# Nanobody binding to an Spx/MgsR family regulator

The target is an RNA polymerase-binding regulatory protein of the Spx/MgsR family from a Chloroflexota bacterium, and the sequence may represent one domain of it. The binder is a 122-residue nanobody, numbered sequentially rather than by an antibody scheme.

Target sequence: MTTQPHFYTWRSCSTCRNAQKSLDELGIQVEERDFFANPLSREELSDLIDAVGIENLFSWRSPSAKPYRDHRDTITDDELIEAMLDEPRLIRRPIVISPGSDPIVGFNADAYADLGK

Starting nanobody: QVQLQESGGGLVQAGDSLRLSCTTSGSTDSIYKVGWFRQAPGEEREFGASIIRIGITDYADSVKGRFTISRDNAKNTVYLQMNSLKAEDTAVYYCAARGLGSDLPPGEYDYWGQGTQVTVSS

Modelled complex:
Amino acid sequence: MTTQPHFYTWRSCSTCRNAQKSLDELGIQVEERDFFANPLSREELSDLIDAVGIENLFSWRSPSAKPYRDHRDTITDDELIEAMLDEPRLIRRPIVISPGSDPIVGFNADAYADLGK
Amino acid sequence: QVQLQESGGGLVQAGDSLRLSCTTSGSTDSIYKVGWFRQAPGEEREFGASIIRIGITDYADSVKGRFTISRDNAKNTVYLQMNSLKAEDTAVYYCAARGLGSDLPPGEYDYWGQGTQVTVSS
Repeated sequence: MTTQPHFYTWRSCSTCRNAQKSLDELGIQVEERDFFANPLSREELSDLIDAVGIENLFSWRSPSAKPYRDHRDTITDDELIEAMLDEPRLIRRPIVISPGSDPIVGFNADAYADLGK
Repeated sequence: QVQLQESGGGLVQAGDSLRLSCTTSGSTDSIYKVGWFRQAPGEEREFGASIIRIGITDYADSVKGRFTISRDNAKNTVYLQMNSLKAEDTAVYYCAARGLGSDLPPGEYDYWGQGTQVTVSS
């Protein structure tokens, strides 16, 4: 039985490190999932999409998304999925998933403080 | 299933141009990405170029600026226009396809053609 939040992260991502520091300072233990060290499976990505929503999960503002921005109105969900599997930089991070709570995408210390309450 | 057939290979001289074609058949609506790879004798197969369904392209540094990948959806054909050919471009050229929902690891391709020889004499 895991009631710990899942923390989807990348070691080289400064926002992810800041989020981890914030969670540590709050005393919140998480199950870390570095999806650059171990790429997400298709099933894992599907679970994130179910939790977060594909538009909110895809990192539209990142440099890696630049070629995709002009196609945003026509690209299908299946194509976005393939893109994120090919290039993890297209997946927003960090993400905190906790049962019974809304997913937290990006660094949000106020939202972290409310986990487990 | 998807089948791919390359055509357009041959013998040309350095500086010449050549256009390769990759005709796809079968479940072509399921194709996400088509790529061109090449393999010189005694070498590992290397990536050349790719194009995804919405038309975004990618190129290896060794061919960027000289090769252009394009697609004609009405003909189920992907082209590789190779300009300013060099002797080092001599290889068997393979076309490959990755399907939507592929079970293969990211970056791997589900279907492969038989290859077409390109020989560039200096």

The site is largely helical. An acidic stretch of the target carries Glu79, Glu82 and Asp86, with Arg42 on one side and a patch of Pro67, Tyr68, His71 and Ile75 on the other. All structures and effects on binding described here come from a prediction model, not from experiments. Each mutant is built on and compared with the current lead, initially the starting nanobody.

## The CDR3 and CDR2 contacts

With arginine in place of the binder's Gly101, predicted affinity is essentially unchanged. The backbone hydrogen bond to target Glu82 persists, and the new side chain packs against target Asp78 in a salt bridge. An exposed ion pair may gain little over solvation by water, and the change is not kept.

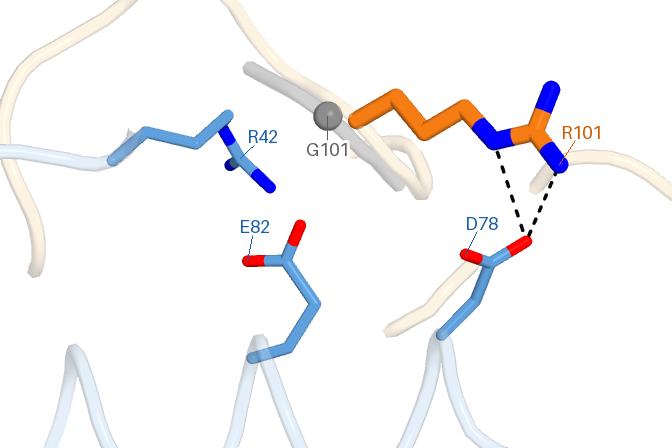
Arginine in place of Gly101 near target Arg42, Asp78 and Glu82, with the old side chain gray, the new one orange and target residues blue. Here and below, any dashes link polar atoms that lie close in one sampled model; only those that persist from model to model count as bonds in the text.

Tyrosine in place of Ser102, together with leucine in place of Pro106, decreases predicted affinity sharply. In the lead, the Ser102 backbone hydrogen-bonds to target Arg42 and Pro106 rests on target Leu85. The mutant cannot be placed reliably, so crowding by tyrosine and loss of proline's rigidity both remain possible causes.

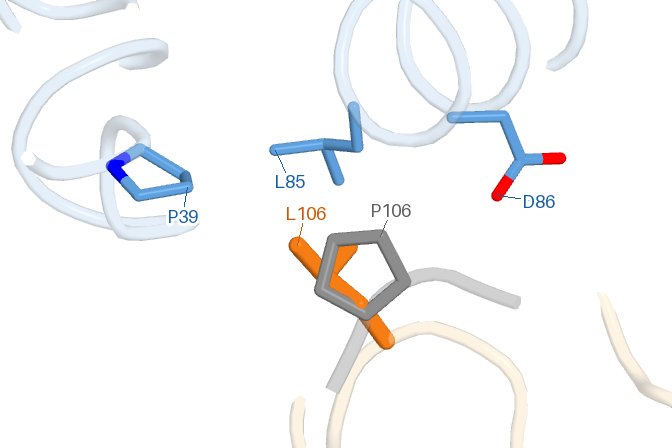
Leucine in place of Pro106, with target Pro39, Leu85 and Asp86.

The next mutant has lysine in place of Arg53 and aspartate in place of Pro106, and predicted affinity decreases steeply. Binder Arg53 normally packs and forms a salt bridge with target Glu79. No dependable binding mode emerges; lysine may pair less well, or aspartate may be repelled by the acidic surface.

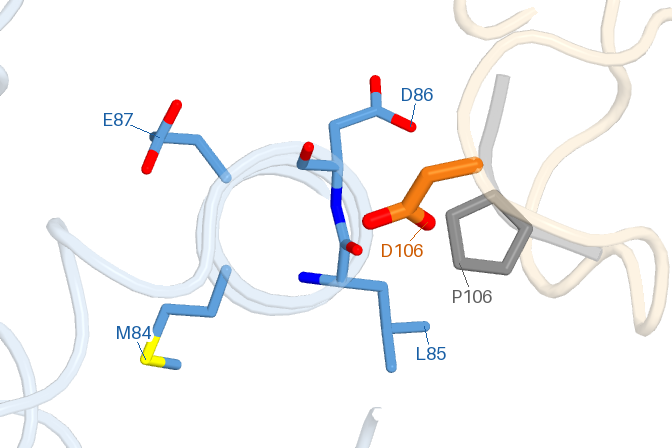
Aspartate in place of Pro106, overlaid on the lead's pose near target Leu85, Asp86 and Glu87.

Leucine in place of Ile54 decreases predicted affinity. Both side chains pack against target His71 and Ile75, so the contacts do not explain the difference, although isoleucine's branching may fit better. The starting nanobody remains the current lead.

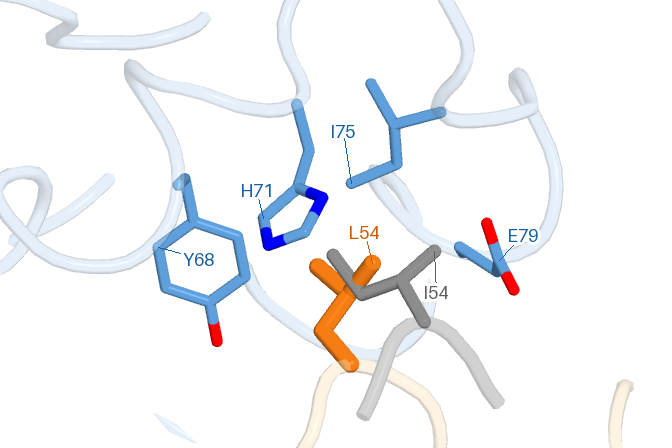
Leucine in place of Ile54, with target Tyr68, His71, Ile75 and Glu79.

## Around target Asp86 and Arg42

When the binder carries arginine in place of Lys33 and glycine in place of Ser102, predicted affinity increases. Position 33 keeps its salt bridge to target Asp86, and position 102 its backbone hydrogen bond to target Arg42. Binder Arg98 leaves the repulsive neighborhood of Arg42 and forms a salt bridge with Asp86, against which both it and binder Tyr32 now pack. Binder Leu100 and Pro106 give up contacts with target Asp78 and Leu85, respectively. This comparison alone cannot apportion the gain, and both changes enter the current lead.

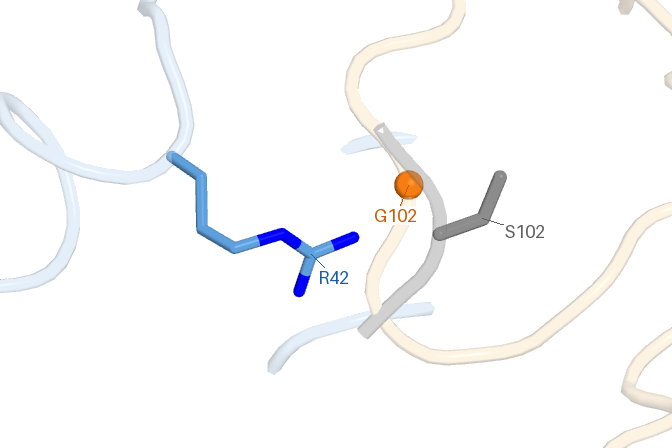
Glycine in place of Ser102, with target Arg42.

Phenylalanine in place of Tyr32, combined with glutamine in place of Arg33, produces a large decrease in predicted affinity. The lead's Tyr32 lies against target Glu82, Ala83 and Asp86, while Arg33 pairs with Asp86. The mutant's placement is uncertain, and either the missing hydroxyl or the missing charge could be responsible.

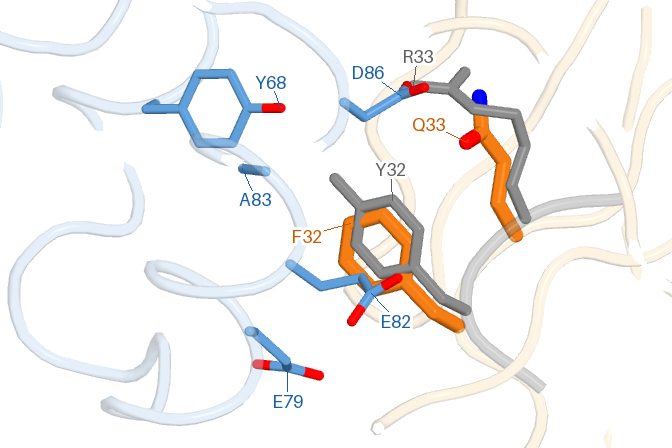
Phenylalanine in place of Tyr32 and glutamine in place of Arg33, with target Glu82, Ala83 and Asp86.

With aspartate in place of Leu100 and proline in place of Gly107, predicted affinity decreases greatly. In the lead, Leu100 packs on target Glu82 and the Gly107 backbone hydrogen-bonds to target Asp86, including its main chain. The model finds no convincing arrangement for the mutant. Aspartate would bring like charges together, and proline lacks the amide hydrogen a backbone donor needs.

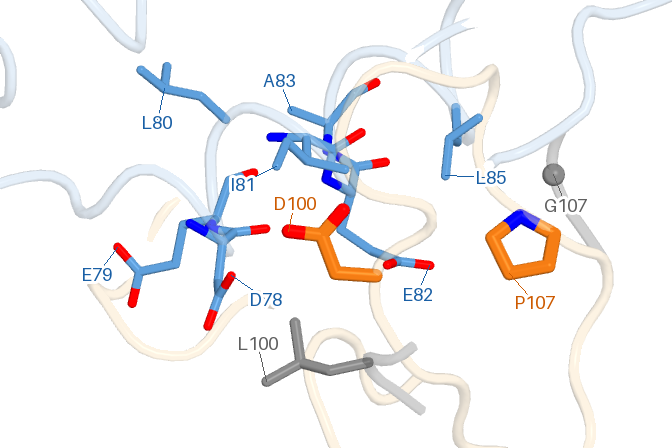
Aspartate in place of Leu100 and proline in place of Gly107, overlaid on the lead's pose near target Asp78, Glu82 and Leu85.

## The two flanks of the site

A mutant with leucine in place of Ile56 and alanine in place of Asp103 shows a large decrease in predicted affinity. Position 56 retains target Pro67 but loses Tyr68, and position 103 loses its faint contact with target Arg42. The nanobody shifts, and its Tyr32 no longer packs on target Asp86. Either change could have disturbed the fit.

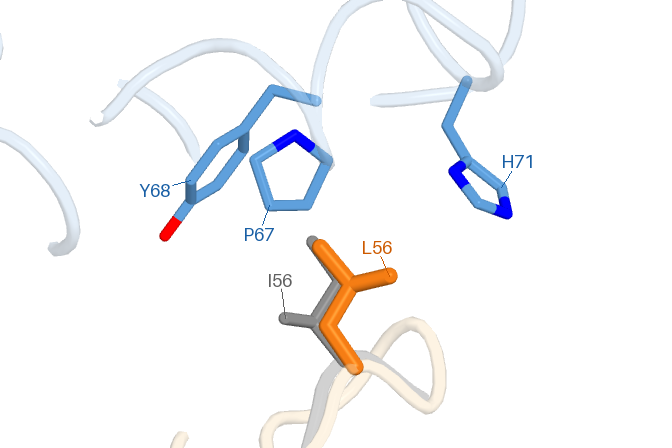
Leucine in place of Ile56, with target Pro67, Tyr68 and His71.

Serine in place of Gly102, a reversion, decreases predicted affinity sharply. The backbone hydrogen bond to target Arg42 survives, but binder Arg98 again approaches that positive charge. Binder Tyr32 and Arg98 stop packing on target Asp86, and binder Ile52 leaves target Tyr68, while the old contacts of Leu100 and Pro106 return. This single change isolates the value of glycine, which probably permits a CDR3 conformation that serine disfavors.

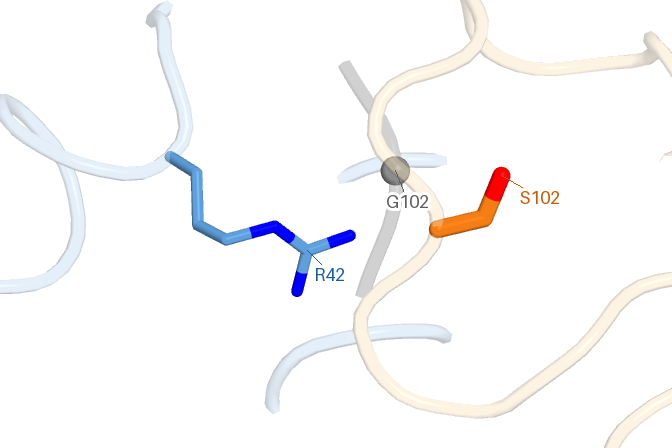
Serine in place of Gly102, with target Arg42.

Predicted affinity decreases heavily with phenylalanine in place of both Arg33 and Pro106. The lead's Arg33 pairs with target Asp86, and its Pro106 nestles against target Pro39, Asp86 and Pro88. The mutant has no well-defined binding mode, which could reflect the lost charge, the added bulk or both.

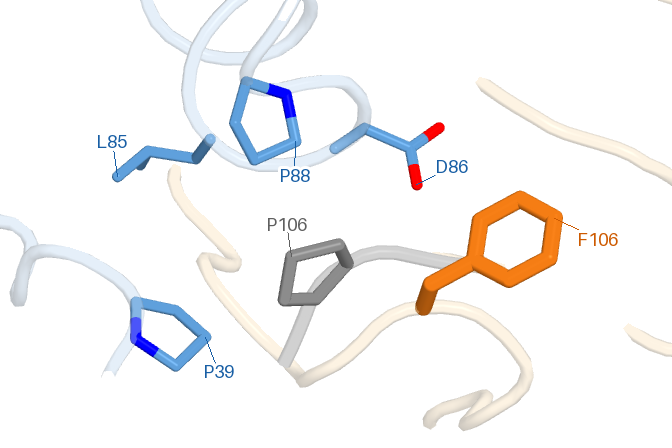
Phenylalanine in place of Pro106, overlaid on the lead's pose near target Pro39, Leu85, Asp86 and Pro88.

Alanine in place of Gly101, alongside serine in place of Gly102, decreases predicted affinity greatly. The backbone at 101 keeps its hydrogen bond to target Glu82 but loses that to Arg42. Binder Arg98 again sits near Arg42, and the same packing on target Asp86 and Tyr68 disappears as with serine alone. Serine could therefore account for the outcome, leaving alanine's effect unresolved.

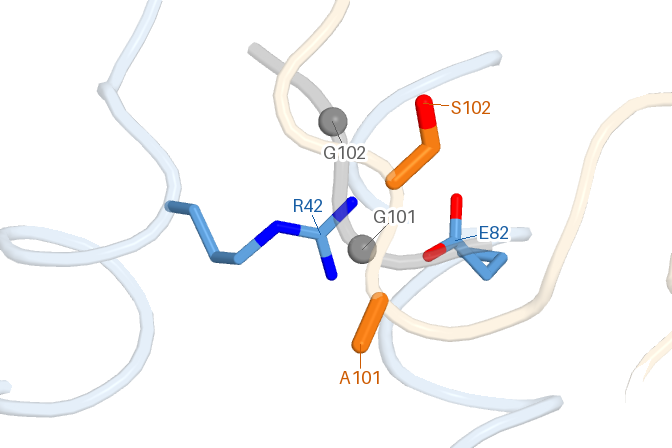
Alanine in place of Gly101 and serine in place of Gly102, with target Arg42 and Glu82.

## The acidic stretch and its border

With asparagine in place of Asp58 and arginine in place of Leu100, predicted affinity increases. Binder position 58 has no persistent target contact before or after, and arginine packs on target Glu82 as leucine did, without a modelled salt bridge. Both changes make the binder more positive, which plausibly suits this acidic surface, though neither is tested alone. The mutant becomes the current lead.

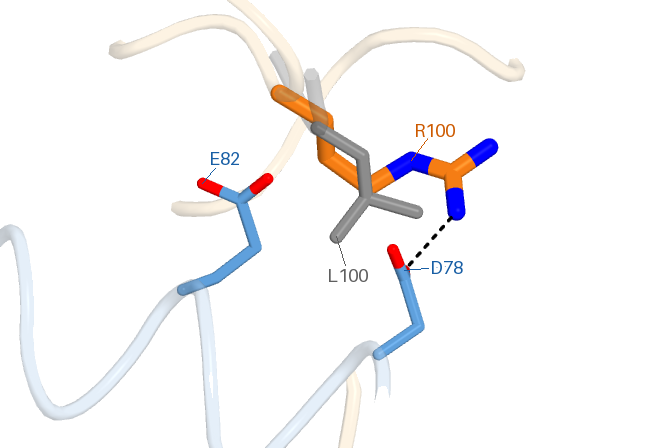
Arginine in place of Leu100, with target Asp78 and Glu82.

Tyrosine in place of Arg33 and methionine in place of Arg98 together decrease predicted affinity steeply. Both binder arginines form salt bridges with target Asp86 in the lead, and the model cannot settle on a placement without them. The aspartate probably needs positive partners, although their separate contributions are unknown.

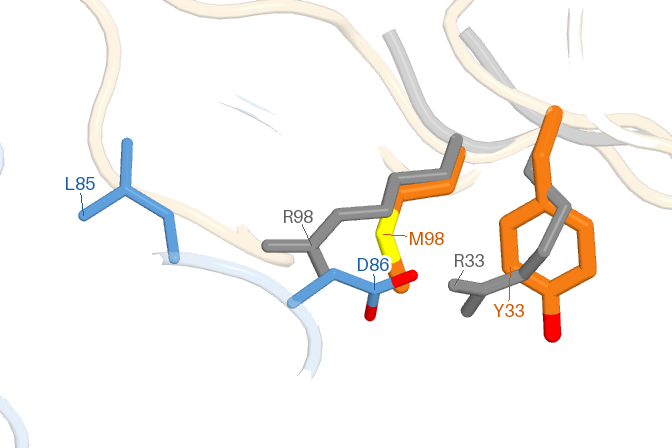
Tyrosine in place of Arg33 and methionine in place of Arg98, overlaid on the lead's pose near target Leu85 and Asp86.

For asparagine in place of Tyr32, the decrease in predicted affinity is large. The binder's aromatic ring lies across target Glu82 and Asp86, whereas the mutant yields no trustworthy complex. A short polar side chain presumably cannot supply the same packing surface.

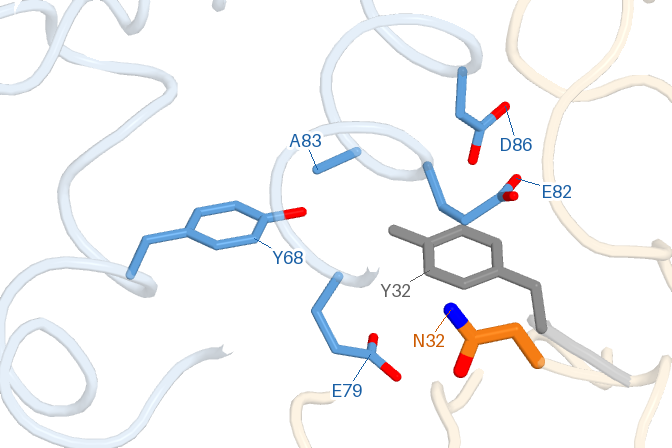
Asparagine in place of Tyr32, overlaid on the lead's pose near target Glu82, Ala83 and Asp86.

Lysine in place of Arg33, a reversion, increases predicted affinity, and this mutant becomes the current lead. Either residue forms a salt bridge with target Asp86, so the contacts leave the gain unexplained. The slimmer lysine may fit more easily beside the other binder residues surrounding that aspartate.

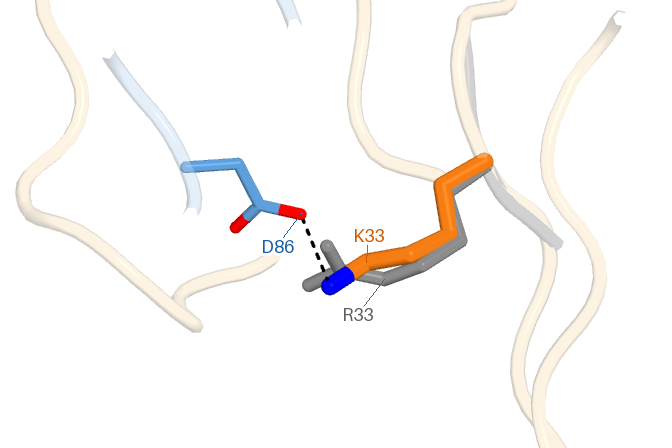
Lysine in place of Arg33, with target Asp86.

With tryptophan in place of Gly102, predicted affinity decreases sharply. The lead's glycine hydrogen-bonds through its backbone to target Arg42, but the mutant cannot be positioned with confidence. As with serine, a side chain here probably obstructs the favored loop shape.

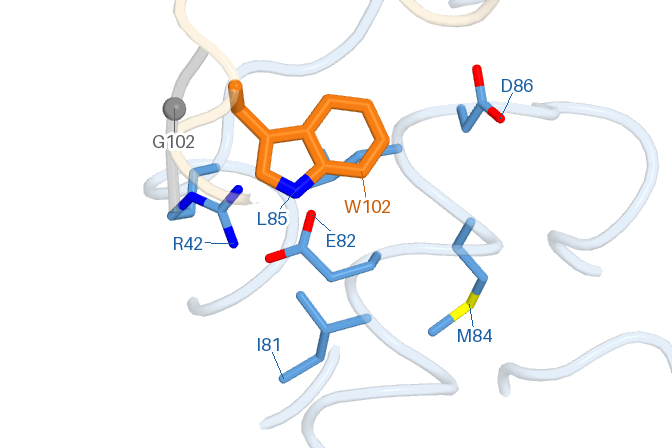
Tryptophan in place of Gly102, overlaid on the lead's pose near target Arg42, Glu82 and Leu85.

## The whole interface

The best design is the lead with Lys33 restored. It differs from the start by asparagine in place of Asp58, arginine in place of Leu100 and glycine in place of Ser102. Its predicted affinity is far higher, and its interface is modelled with confidence.

Final nanobody: QVQLQESGGGLVQAGDSLRLSCTTSGSTDSIYKVGWFRQAPGEEREFGASIIRIGITNYADSVKGRFTISRDNAKNTVYLQMNSLKAEDTAVYYCAARGRGGDLPPGEYDYWGQGTQVTVSS

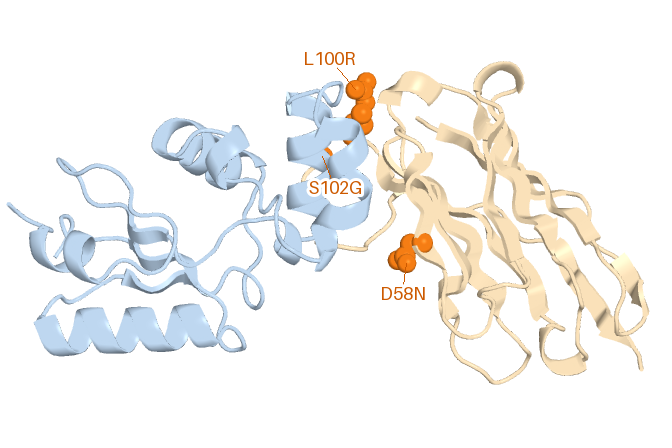
The final complex, with the target pale blue, the binder pale orange and side chains that differ from the start shown as orange spheres.

The predictions favor a binder that surrounds target Asp86 with positive charge from Lys33 and Arg98, an aromatic ring from Tyr32 and backbone hydrogen bonds from Gly107. Along the same acidic stretch, binder Arg53 pairs with Glu79 and Arg100 packs on Glu82. An additional salt bridge from position 101 to target Asp78 brings no predicted benefit.

At target Arg42, the favored binder offers backbone hydrogen bonds from Gly101 and Gly102, with glycine clearly preferred at 102. Binder Asp103 hydrogen-bonds to the Arg42 main chain, and the compact Pro106 sits against target Pro39, Asp86 and Pro88. On the other flank, binder Ile52, Ile54 and Ile56 provide branched hydrophobic side chains for the patch of Pro67, Tyr68, His71 and Ile75.

The predictions most directly disfavor serine or tryptophan at binder position 102, asparagine at 32 and leucine at 54, and they prefer lysine to arginine at 33. Paired changes also argue, less conclusively, against removing the positive charges at target Asp86, adding carboxylates beside the acidic stretch, or replacing binder Ile56, Pro106 or Gly107.